Mutating a nanobody against a TusA family sulfurtransferase

The target, a TusA family sulfurtransferase from Natrialbaceae: MTDARNPDVTIDSRDASCPGPLIDLIGKVKGLDAGTVVELQPTERNSTTDVPEWLEEAGYDLVDIEERNEYWSIYLEVN

The starting binder, a nanobody of 119 residues: QVQLVESGGGLVQAGGSLRLSCAASGSYDELLGMGWYRQAPGKQRELVAAIVGESFIIYADSVKGRFTISRDNAKNTVYLQMNSLKPGDTAVYYCNLDALLSGGIVEYWGQGTQVTVSS

The site comprises target loop residues C18 and P19 and helical residues L22, I23, D24, I26, G27, K30, D50, E53, W54, E57 and A58. Numbering is sequential along each chain and follows no antibody scheme. All structures are computed models, and all outcomes are predictions drawn from them rather than measurements.

In the starting complex, binder E30 in CDR1 forms a salt bridge with target K30, and binder L32 lies against target I23 and G27. CDR2 contributes V52, F56 and I58, the framework L47, and CDR3 D98 and I105. Each design modifies the running best, initially the starting binder, and its mutations are carried forward only if predicted binding improves.

1. Relative to the running best, F56->D with I58->T in CDR2 makes the predicted interaction far weaker. Binder F56 originally rests against target L22, D50, E53, W54 and E57, and binder I58 against target C18 and D50. The variant cannot be placed reliably. An aspartate probably suits these acidic surroundings poorly, although the two mutations are not separated here.

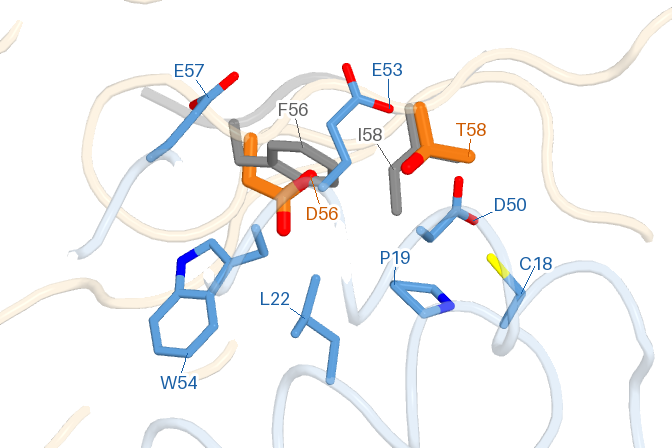
F56->D and I58->T, laid onto the earlier pose near target C18, L22, D50, W54 and E57, with old side chains gray, new ones orange and target residues blue. These views use one predicted model apiece and draw its polar contacts as dashes; the text goes by what most predictions agree on, which may be fewer bonds.

2. Once G53->D is made in CDR2, binding is expected to stay about level with the running best. The glycine only grazes target I26, whereas the aspartate meets target I26 and W54, forms a salt bridge with K30 and hydrogen-bonds to W54. These contacts look favorable and do not explain the lack of gain. G53 stays.

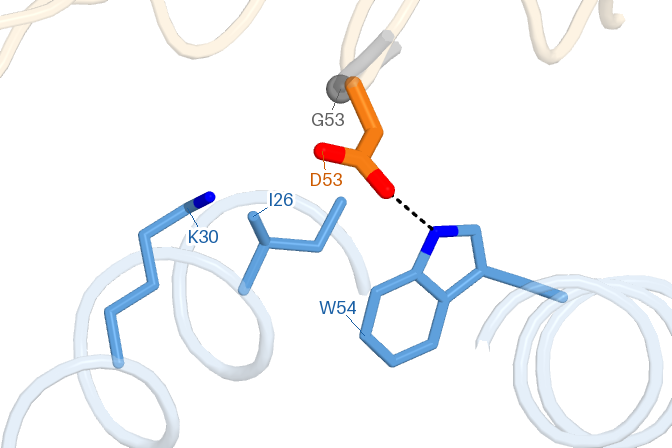
G53->D beside target I26, K30 and W54.

3. With V52->F and I58->V, predicted affinity falls. The binder adopts a different pose, in which position 52 leaves target P19, L22 and I23 for I26, W54 and A58, and position 58 leaves target C18 and D50 for I23. The ring may be too bulky for the original arrangement, but either mutation could contribute.

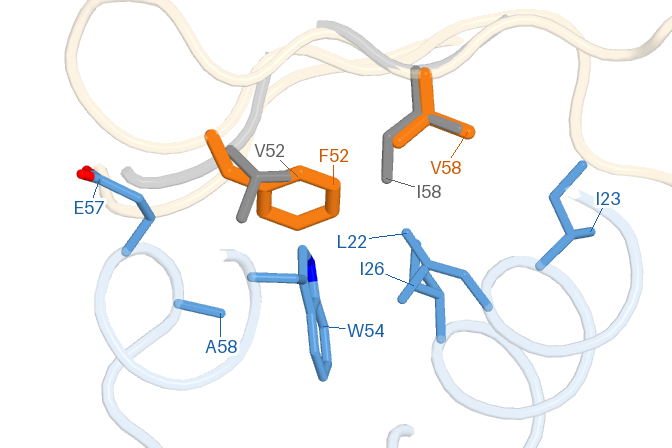
V52->F and I58->V near target I23, I26, W54 and A58, with the old binder laid onto the new pose.

4. With F56->R in place, predicted binding is far weaker than for the running best. No dependable pose emerges. Arginine might seem a good partner for target D50, E53 and E57, but the result suggests that opposite charge cannot replace the ring's nonpolar contact with target L22 and W54.

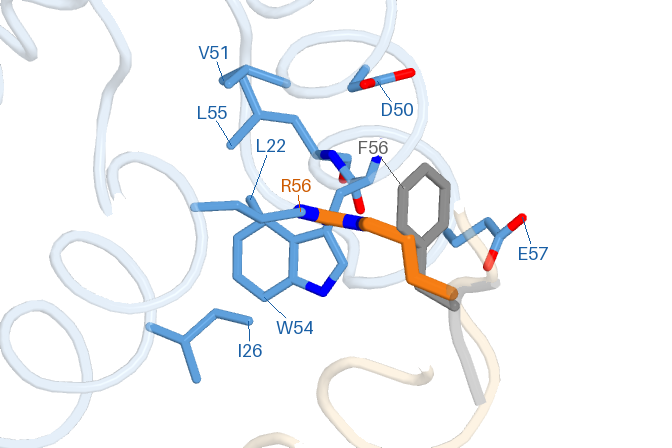
F56->R, laid onto the earlier pose near target L22, D50, W54 and E57.

5. Relative to the running best, V52->L in CDR2 with D98->S in CDR3 strengthens the modeled interaction. Position 52 still meets target P19, L22 and I23, and position 98 still meets I23. Binder L32 gains target I26 and binder L100 gains G27, while binder I105 loses I23. Leucine may fill the hydrophobic patch better, and serine removes a charge beside it, so either could be responsible. This design becomes the running best.

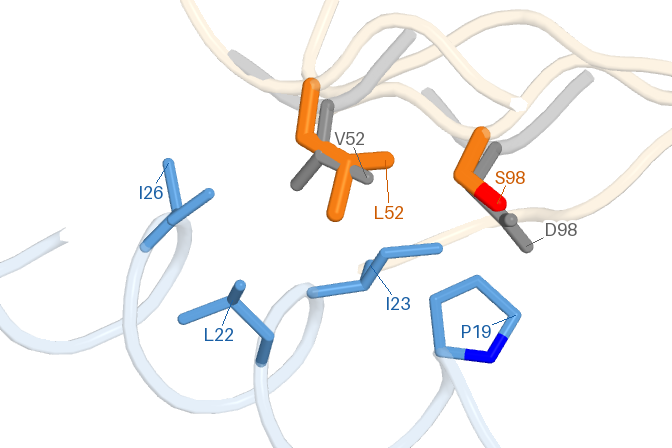
V52->L and D98->S with target P19, L22, I23 and I26.

6. After S55->A in CDR2, binding is expected to remain about the same. The serine's hydrogen bond to target E57 gives way to a marginal contact, which suggests that this bond contributes little. S55 stays.

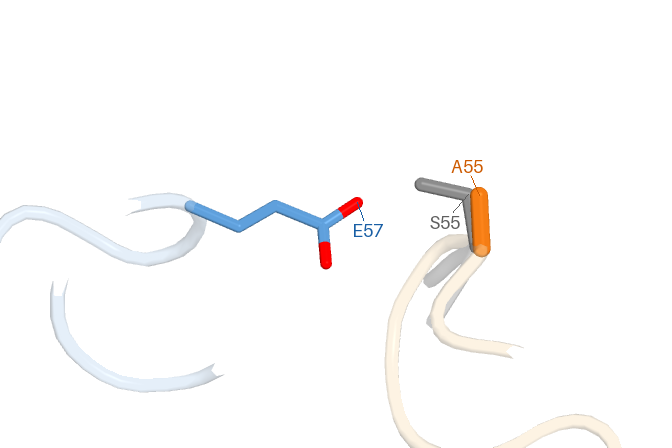
S55->A beside target E57.

7. With G53->S and I58->L, predicted affinity stays about where it was. Serine, like glycine, only brushes target I26, and position 58 shifts from target C18 to D50. Binder L52 gains target I26, while binder S55 loses its bond to E57 and binder F56 loses D50. These small exchanges may cancel, and neither mutation is kept.

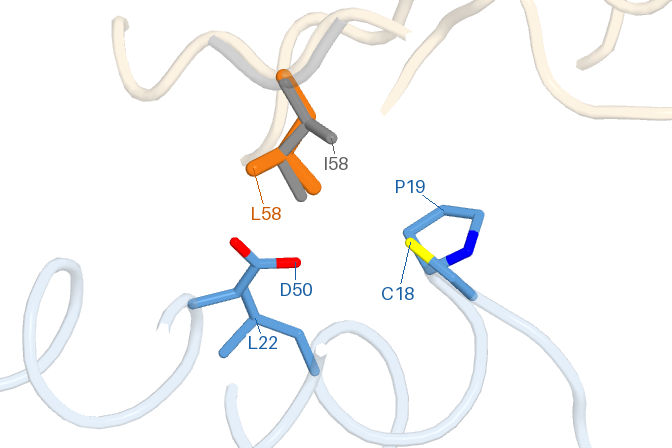
I58->L near target C18, P19, L22 and D50.

8. With S55->N in place, predicted binding is about the same as for the running best. The hydrogen bond to target E57 disappears, and the asparagine finds no lasting partner. The bond again appears dispensable.

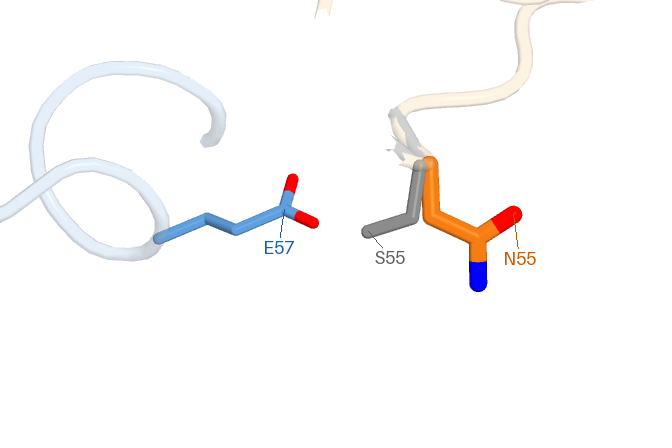
S55->N beside target E57.

9. Relative to the running best, A50->I in CDR2 makes the predicted interaction stronger. Alanine makes no consistent contact with the target, whereas isoleucine reaches target P19, although binder L47 loses target C18. The larger aliphatic side chain probably fills a gap against the nonpolar proline ring. This design becomes the running best.

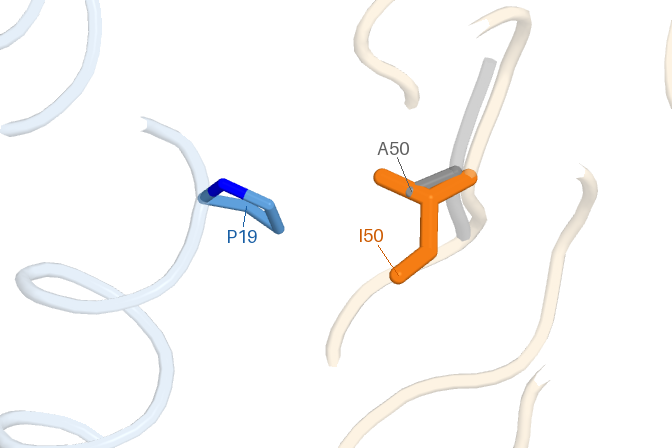
A50->I beside target P19.

10. Once L32->Y is made in CDR1, binding is expected to decrease sharply. Tyrosine meets the same target residues as leucine: I23, I26 and G27. Binder L100 loses target G27, while binder L47 regains C18 and binder I105 regains I23. These contacts do not account for so large a loss, though the bigger ring may crowd the helix. L32 stays.

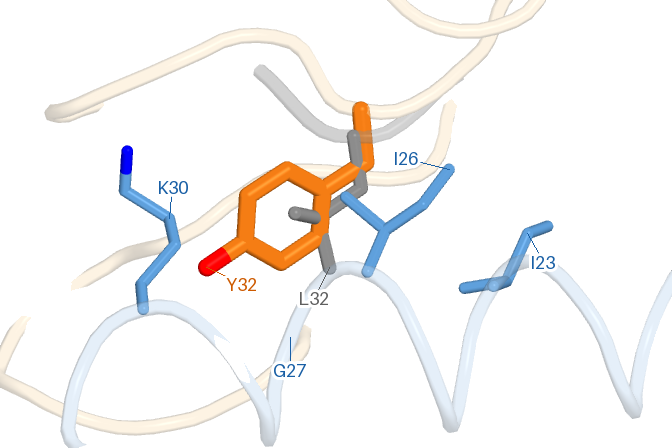
L32->Y with target I23, I26, G27 and K30.

11. With G53->D, now made alongside I50, L52 and S98, predicted affinity rises. As in design 2, a glancing contact with target I26 becomes a fuller one with I26 and W54, with a salt bridge to K30 and a hydrogen bond to W54. Binder I105 regains target I23, and binder L52 loses P19. The intervening mutations may let the aspartate's polar bonds pay off, although the contacts do not show how. This design becomes the running best.

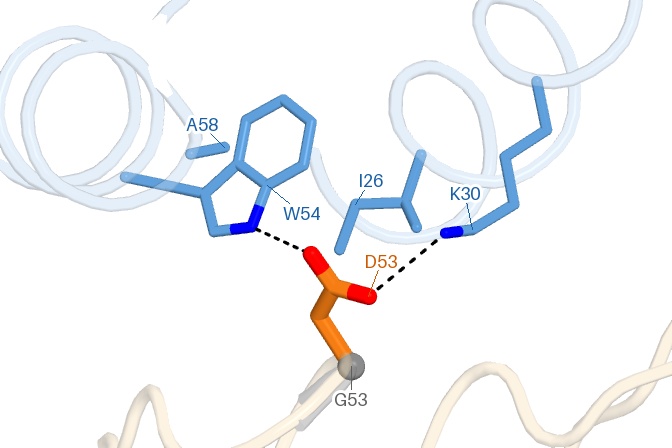
G53->D with target I26, K30, W54 and A58.

12. With D53->N in CDR2 and I105->V in CDR3, predicted binding is far weaker than for the running best. The neutral asparagine still meets target I26, but it trades the K30 salt bridge for a hydrogen bond and loses W54. The valine, shorter than the isoleucine that rests on target I23, only skims I23 and D24. Both losses plausibly matter, but their shares are unknown.

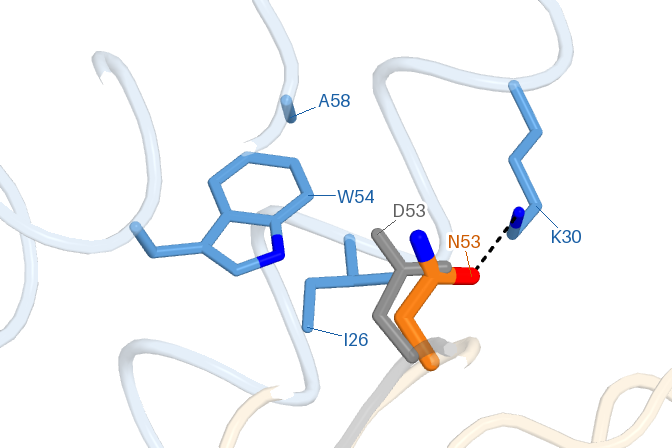
D53->N with target I26, K30, W54 and A58.

13. Relative to the running best, S55->R makes the modeled interaction neither appreciably stronger nor weaker. Serine by now only grazes target E57, and arginine does the same, forming no salt bridge despite its positive charge. S55 stays.

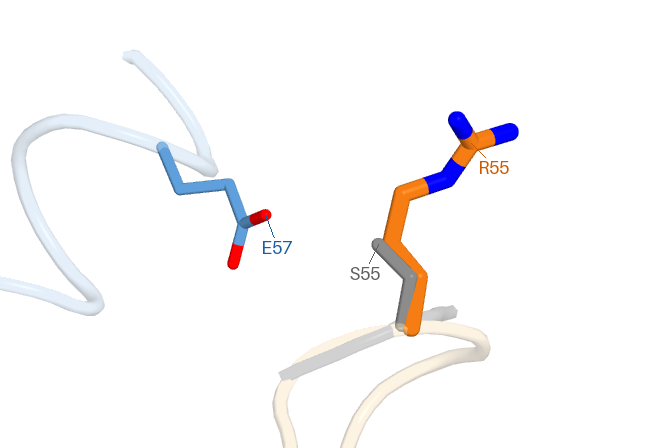
S55->R beside target E57.

14. Once I50->A restores the original residue, binding is expected to decrease. The contact with target P19 vanishes and nothing replaces it. This reversal of design 9 supports the inference that isoleucine helps by reaching the proline, and I50 is retained.

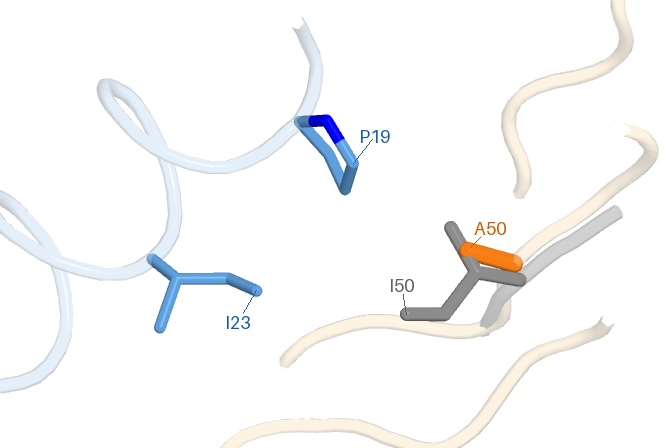
I50->A near target P19 and I23.

15. With D53->Y, predicted affinity falls. Tyrosine lies against target I26 and K30 and has a backbone hydrogen bond with W54, but the salt bridge is gone, and binder I105 loses target I23. Added bulk apparently cannot substitute for a carboxylate beside the lysine.

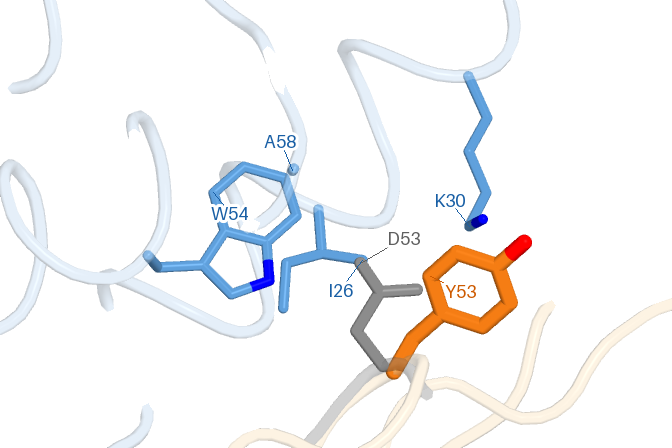
D53->Y with target I26, K30, W54 and A58.

16. With F56->S in place, predicted binding is far weaker than for the running best. The ring's broad contact with target L22, D50, E53, W54 and E57 shrinks to a hydrogen bond with E57, and binder I105 loses target I23. Together with designs 1 and 4, this suggests that the position needs a large hydrophobic surface.

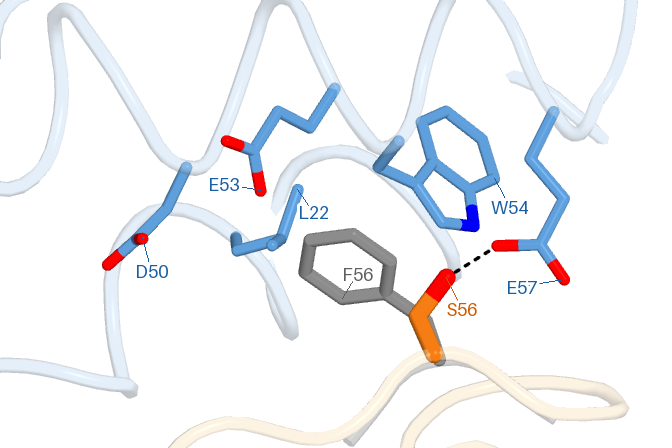
F56->S with target L22, D50, E53, W54 and E57.

17. Relative to the running best, L52->F weakens the predicted interaction. Phenylalanine keeps the leucine's contacts with target L22, I23 and I26, but neighboring binder D53 loses I26, its salt bridge to K30 and its hydrogen bond to W54. The ring probably displaces its neighbor, consistent with the bulk suspected in design 3.

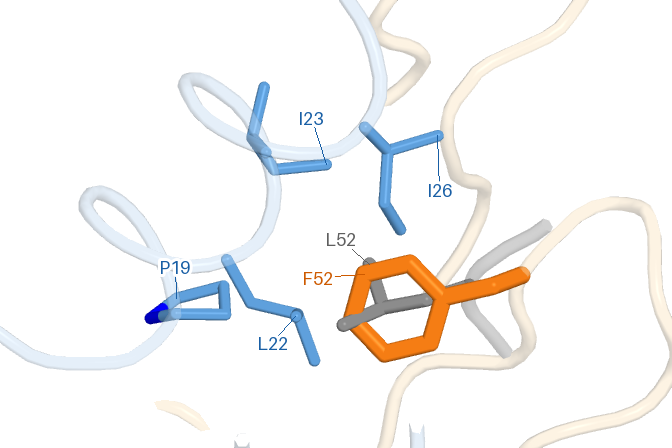
L52->F with target P19, L22, I23 and I26.

The overall best is design 11, which carries A50->I, V52->L, G53->D and D98->S. It has a confidently modeled interface and is predicted to bind far better than the starting nanobody.

Its sequence is: QVQLVESGGGLVQAGGSLRLSCAASGSYDELLGMGWYRQAPGKQRELVAIILDESFIIYADSVKGRFTISRDNAKNTVYLQMNSLKPGDTAVYYCNLSALLSGGIVEYWGQGTQVTVSS

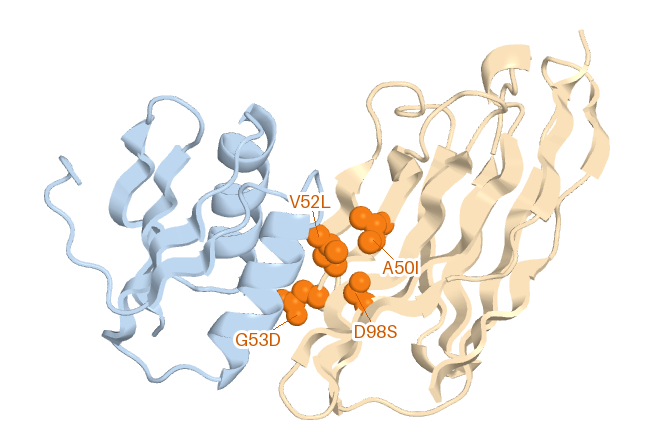
The final complex, with the target pale blue, the binder pale orange and the side chains that differ from the start as orange spheres.

For this target, the predictions favor a closely fitted hydrophobic core with acidic side chains near target K30. Binder position 56 calls for phenylalanine against target L22, W54 and the surrounding acids. Leucines at binder positions 32 and 52 suit target I23 and I26, and isoleucine at 50 covers target P19. Aspartate at 53 joins binder E30 in pairing with target K30, though its benefit appears only once I50, L52 and S98 are present.

Binder L47, I58, S98, L100 and I105 complete the interface, but none is tested alone, and position 55 tolerates every replacement tried. The predictions argue against small polar or charged residues at 56, aromatic rings at 32 and 52, alanine at 50, and giving up the negative charge at 53.